A leucine on one helix of the target, a Tir chaperone family protein, lay where two helices of an 80-residue minibinder met its surface. All structures here were computed, and every effect on binding is a prediction drawn from them, not a measurement.

Target sequence: MSISILKGLLSAFGKQIGLGNLEPDSDGYCCLAVDEKLIVHVKYDADKESLIFLSKIGEMPAGYLNVYKKLLVVNGNSEETYNGVFAKAVDSNEITFAVQNPIDKLDYPRFEDTLKNFINTVEKWMQQLPELGRDFGDEDMDESSNESDLGDVGEMPFMRV

Starting binder: SEEEIEESFQILFKNPELYSFFAKALEEYGDDEEAAKEYVDEEMKDDPDYEIIKNAASFLFEDEEKVEKLLELQLEEMFQ

That leucine was target L72. Binder helix 2 lay against the target's helical stretch from K69 to G76. Binder helix 5 ran from target L65 and Y68, past L72, and across strands bearing I52, L54, V85, A87 and K88. Each round applied one or more swaps to the best design so far, called the reference, which at first was the starting binder.

## Round 1: E62D

Binder E62, in helix 4, had no steady contact with the target. Shortening it to aspartate left the ranking about the same. D62 found no lasting partner either, and the swap was not kept.

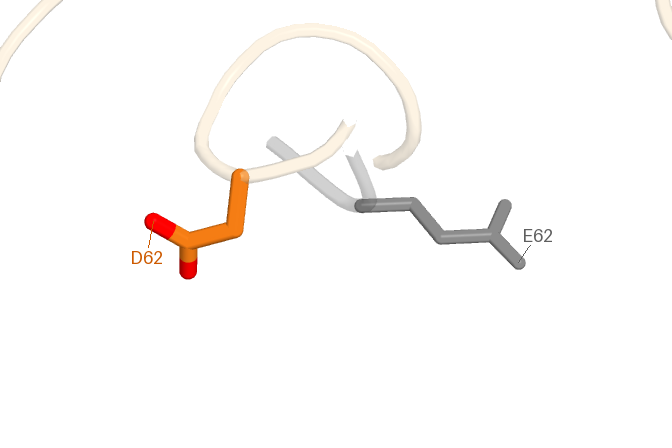
E62D, with the old binder laid onto the new pose, the old side chain gray and the new one orange; target residues, elsewhere blue, are too distant to be drawn. Dashes in these pictures mark polar contacts in a single prediction; some don't hold up in repeat predictions, and the text doesn't count them.

## Round 2: E27S

In helix 2, binder E27 rested against target V73. With serine there, computed binding was essentially unchanged, and the reference stood. S27 still reached V73, suggesting that this contact needed neither the length nor the charge of glutamate. Binder V67 lost touch with target K69 at no evident cost.

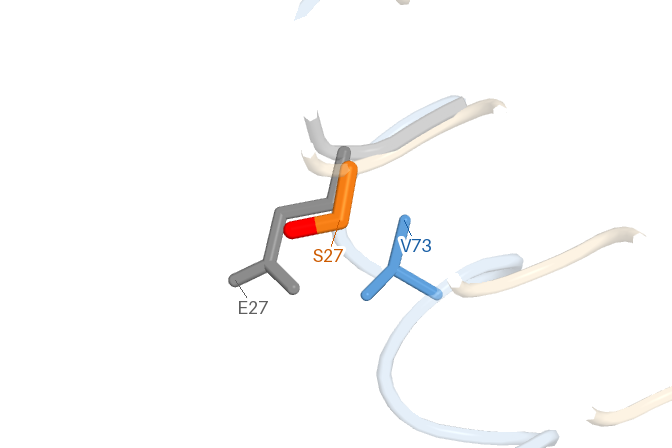
E27S beside target V73.

## Round 3: M78I

Binder M78, late in helix 5, lay against target V85, A98 and Q100, while its backbone hydrogen-bonded to target K48. The isoleucine variant outperformed the reference in silico and replaced it. I78 kept the backbone bond and the V85 and A98 contacts but exchanged Q100 for target I52, and binder Q74 gained target A87. A compact, branched side chain probably suited this nonpolar strand surface better than flexible methionine.

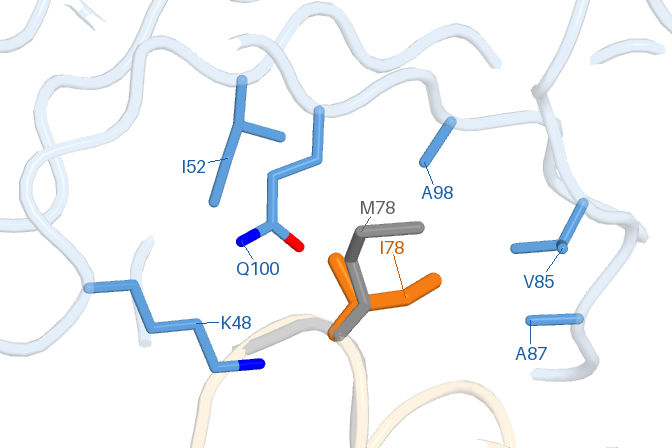
M78I among target K48, I52, V85, A87, A98 and Q100.

## Round 4: E38A/L70F/Q80N

Binder E38, in helix 3, had no steady target partner; L70, in helix 5, touched target L72; and the terminal Q80 bonded through its backbone to target K48. Together, the swaps ranked lower and were dropped. The variant could not be placed on the target with confidence, and this round alone could not assign the loss to any one swap.

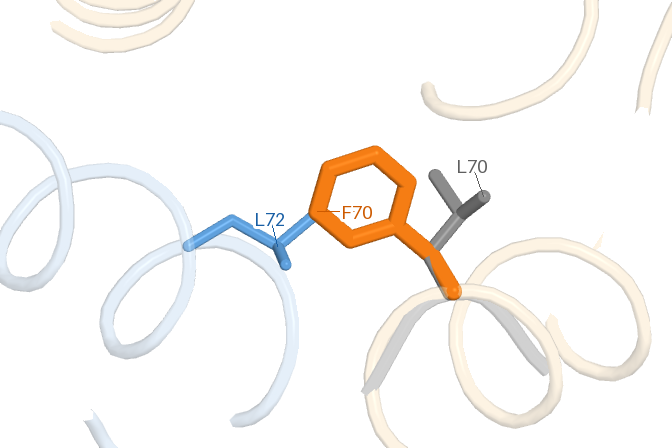
L70F near target L72.

## Round 5: Q80N

Taken alone, this swap shortened the binder's last residue, whose backbone had bonded to target K48. The variant performed about as well as the reference in silico and was not adopted. N80 only grazed K48, while binder L75 picked up target A89. The terminal hydrogen bond seemed dispensable.

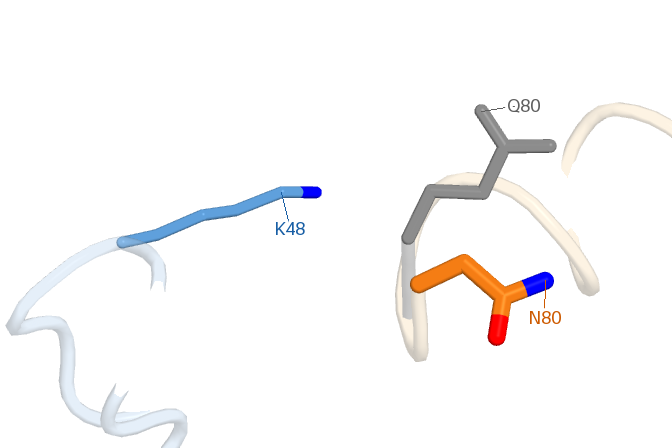
Q80N next to target K48.

## Round 6: L70F

Binder L70, which leaned on target L72, became phenylalanine with no accompanying swap. Computed binding went down, so leucine stayed. No reliable arrangement of the complex emerged. The larger ring may have been hard to accommodate in this reference, but there were no dependable contacts to confirm it.

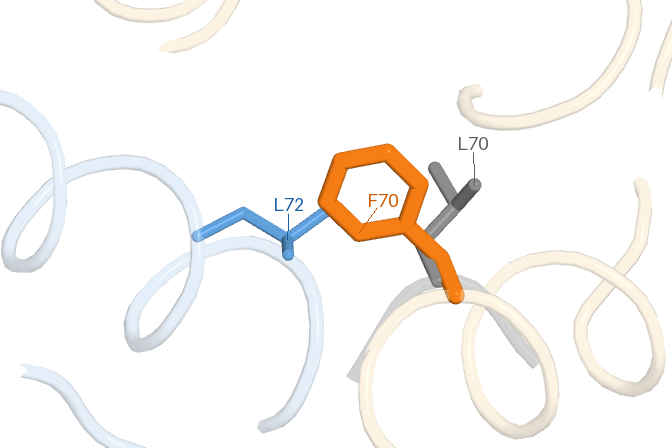
L70F alongside target L72.

## Round 7: E62D

The swap from round 1 returned on a reference carrying I78, in which binder E62 still lacked a steady target contact. This time the variant ranked far lower and was discarded. Its position on the target was uncertain, and the contacts did not explain the drop. A result in one background had been a poor guide to another.

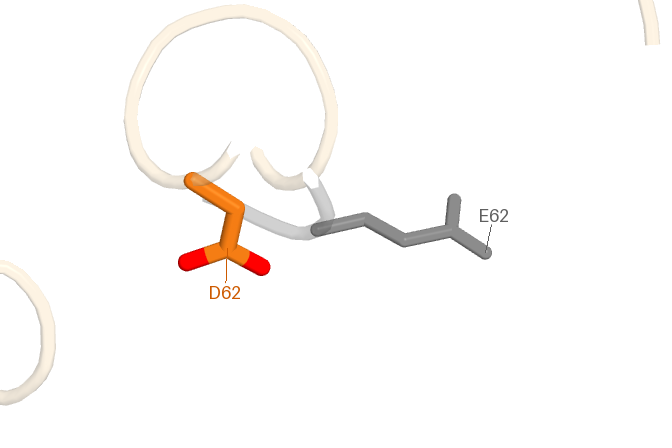
E62D, with no target residue near enough to be drawn.

## Round 8: F79L

At the end of helix 5, binder F79 sat against target I52 and L54. Leucine was expected to help, and the variant became the reference, now M78I/F79L. L79 itself only brushed L54, but binder L75 gained target A89 and binder E77 formed a salt bridge with target K48. The benefit may have been indirect, with the smaller side chain letting its neighbors settle against the target.

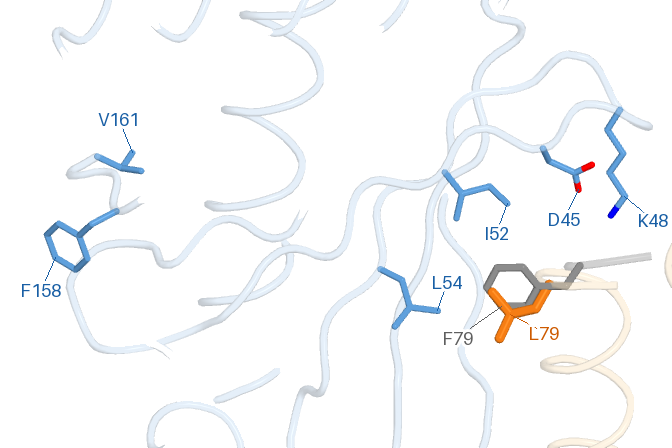
F79L with target D45, K48, I52, L54, F158 and V161.

## Round 9: L60F/E72S/L75F

Binder L60, in helix 4, lightly touched target L72. In helix 5, binder E72 contacted target V90 and formed a salt bridge with K88, while binder L75 covered target A87, K88 and A89. The combination underperformed badly in silico and was set aside. It gave no trustworthy model of the complex. Loss of the charge pair or crowding by either ring could have been responsible, but these effects were not separated.

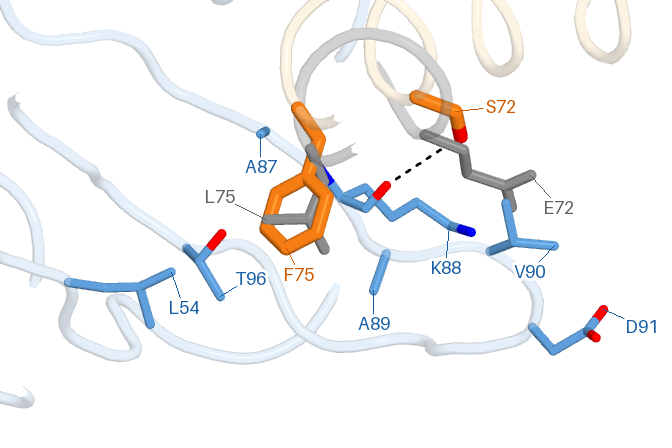
L75F and E72S near target L54, A87, K88, A89, V90, D91 and T96.

## Round 10: L70F

Phenylalanine again replaced binder L70, the neighbor of target L72, now with L79 present. Computed binding fell steeply, and the reference was retained. F70 still touched L72. Binder Y19 moved its hydrogen bond from the L72 backbone to target N75. Target K69 lost its salt bridge with binder E64 and its contact with binder V67, although it gained a bond to the backbone of binder G30. The ring may have shifted how the binder sat, but no single change clearly accounted for the loss.

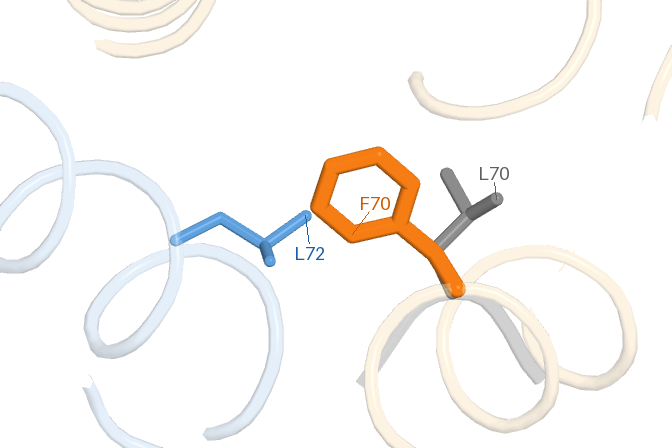
L70F shown with target L72.

## Round 11: V67A

Binder V67, early in helix 5, nestled among target L65, Y68, K69 and L72. Trimming it to alanine was expected to hurt, and valine was kept. A67 reached only Y68, and elsewhere binder L26 lost target L72. A lone methyl group was probably too small to fill the space against the target helix.

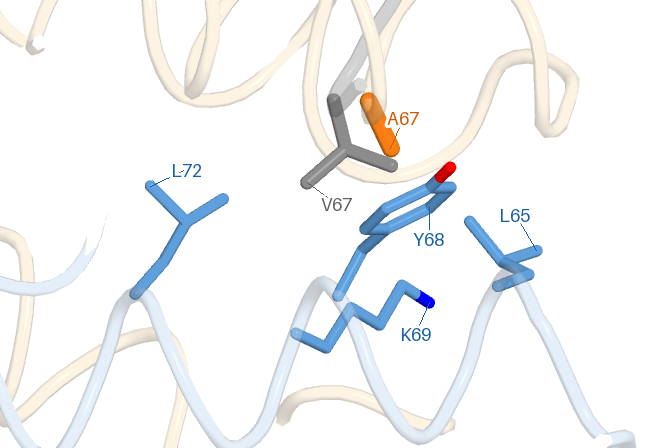
V67A amid target L65, Y68, K69 and L72.

## Round 12: E72D

This swap preserved the charge of binder E72, which lay against target K88 and V90 and paired with the lysine's positive charge. The variant ranked far below the reference and went no further. D72 touched target A89 and V90 and made a backbone-to-backbone hydrogen bond with K88, but the salt bridge was gone. So was the one between binder E64 and target K69. Aspartate, shorter by one methylene group, probably lacked the reach to pair with K88.

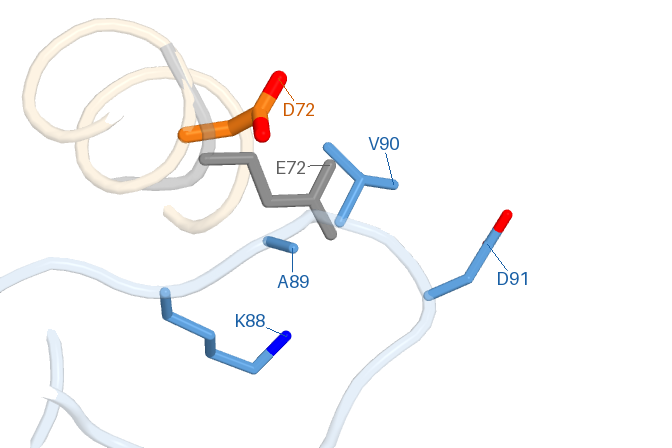
E72D beside target K88, A89, V90 and D91.

## Round 13: Y19N

Binder Y19, in helix 2, lay over target N75 and G76 and hydrogen-bonded to the backbone of target L72. Asparagine sent computed binding sharply down and was rejected. N19 touched target V73 and G76 and bonded to the V73 backbone instead. Along the helix, binder S20, A23 and L26 lost their respective contacts with target G76, V73 and L72. The long aromatic side chain had apparently helped keep helix 2 seated.

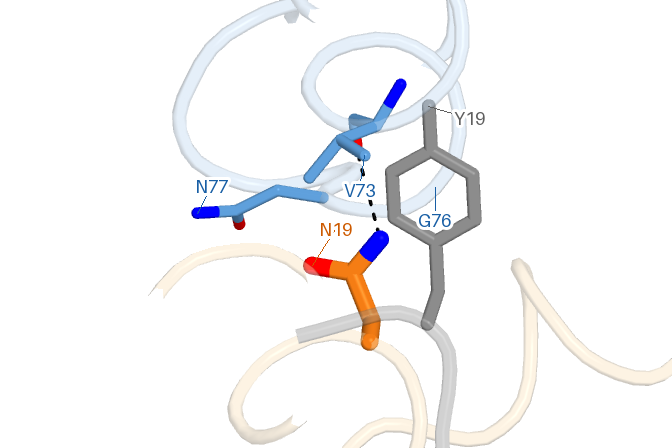
Y19N near target V73, G76 and N77, with the old binder laid onto the new pose.

## Round 14: L71F

Binder L71 fitted between the target's helical Y68, L71 and L72 and its strand residues A87 and K88, sharing a backbone hydrogen bond with K88. Phenylalanine underperformed by a wide margin in silico, leaving the reference in place. F71 kept all those contacts and added target F86. However, binder S20 lost its bond to target G76, binder E64 its salt bridge with target K69, and binder V67 its contact with that lysine. The ring may have wedged into a space sized for leucine, displacing other parts of the binder.

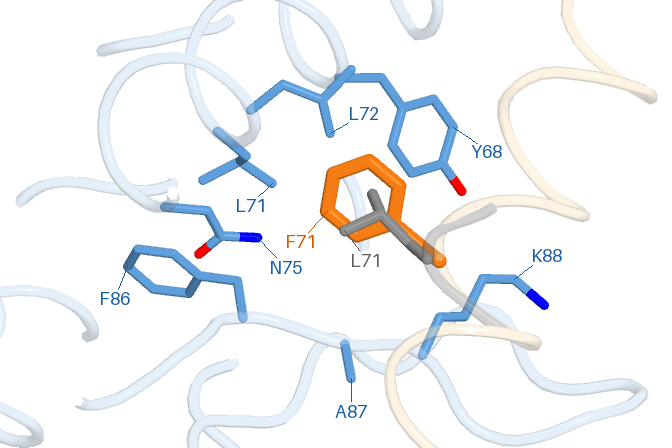
L71F among target Y68, L71, L72, N75, F86, A87 and K88.

## Round 15: L70F/E77H/Q80N

In the reference, binder L70 touched target L72, binder E77 held target K48 by a backbone hydrogen bond and a salt bridge, and binder Q80 skimmed target D45 and D47. With the swaps combined, computed binding went up, and all were carried forward.

F70 stayed on L72, H77 kept only the backbone bond to K48, and N80 lightly touched that lysine. Binder L60 settled onto target L72 and binder E68 gained a salt bridge with target K88, while binder I78 lost target I52. Binder Y19 switched its hydrogen bond to target N75 as in round 10, so that switch alone explained neither result. L70F by itself had ranked lower, Q80N had been neutral in an earlier reference, and E77H was never tried alone. The gain could therefore be credited only to the combination, in which the altered helix end perhaps made the ring easier to accommodate.

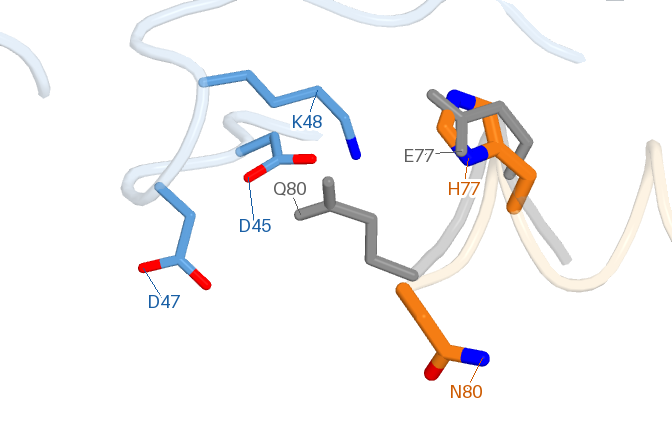
E77H and Q80N near target D45, D47 and K48.

## What the target wants from a binder

The best design overall carried L70F/E77H/M78I/F79L/Q80N. It ranked far higher than the starting binder, and its interface was predicted with confidence.

Final binder: SEEEIEESFQILFKNPELYSFFAKALEEYGDDEEAAKEYVDEEMKDDPDYEIIKNAASFLFEDEEKVEKFLELQLEHILN

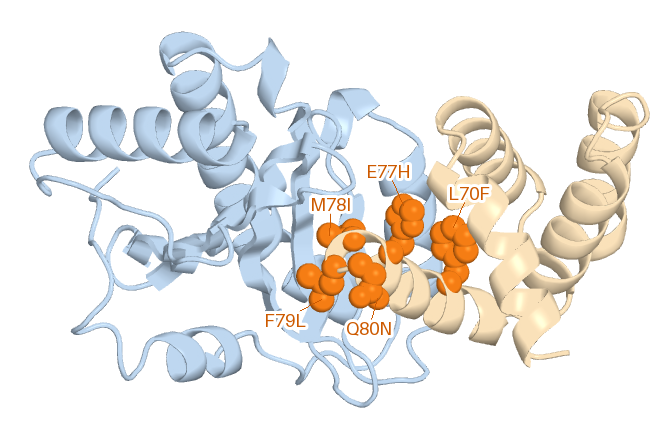
The whole final complex, with the target pale blue, the binder pale orange and side chains that differ from the start shown as orange spheres.

The predictions favored a binder that surrounded target L72 with nonpolar side chains and continued that surface across the neighboring strands. In helix 2, this meant the large aromatic Y19 over target N75 and G76, supported by binder S20, A23 and L26. In helix 5, it meant medium-sized aliphatic residues, V67 and L71, against the target helix, with L75 over target A87 to A89. Binder E68 and E72 supplied long acidic side chains for target K88. Near the binder's end, branched isoleucine was preferred to methionine at 78, and leucine to phenylalanine at 79, while positions 27 and 80 tolerated smaller polar residues.

The predictions argued against shrinking binder Y19 or V67, shortening E72, or enlarging L71, even where the new residue added a contact. Aspartate at binder position 62 offered no predicted gain and, in one background, a large loss. Phenylalanine at position 70 was favored only in the company of H77 and N80, and was a swap to avoid on its own.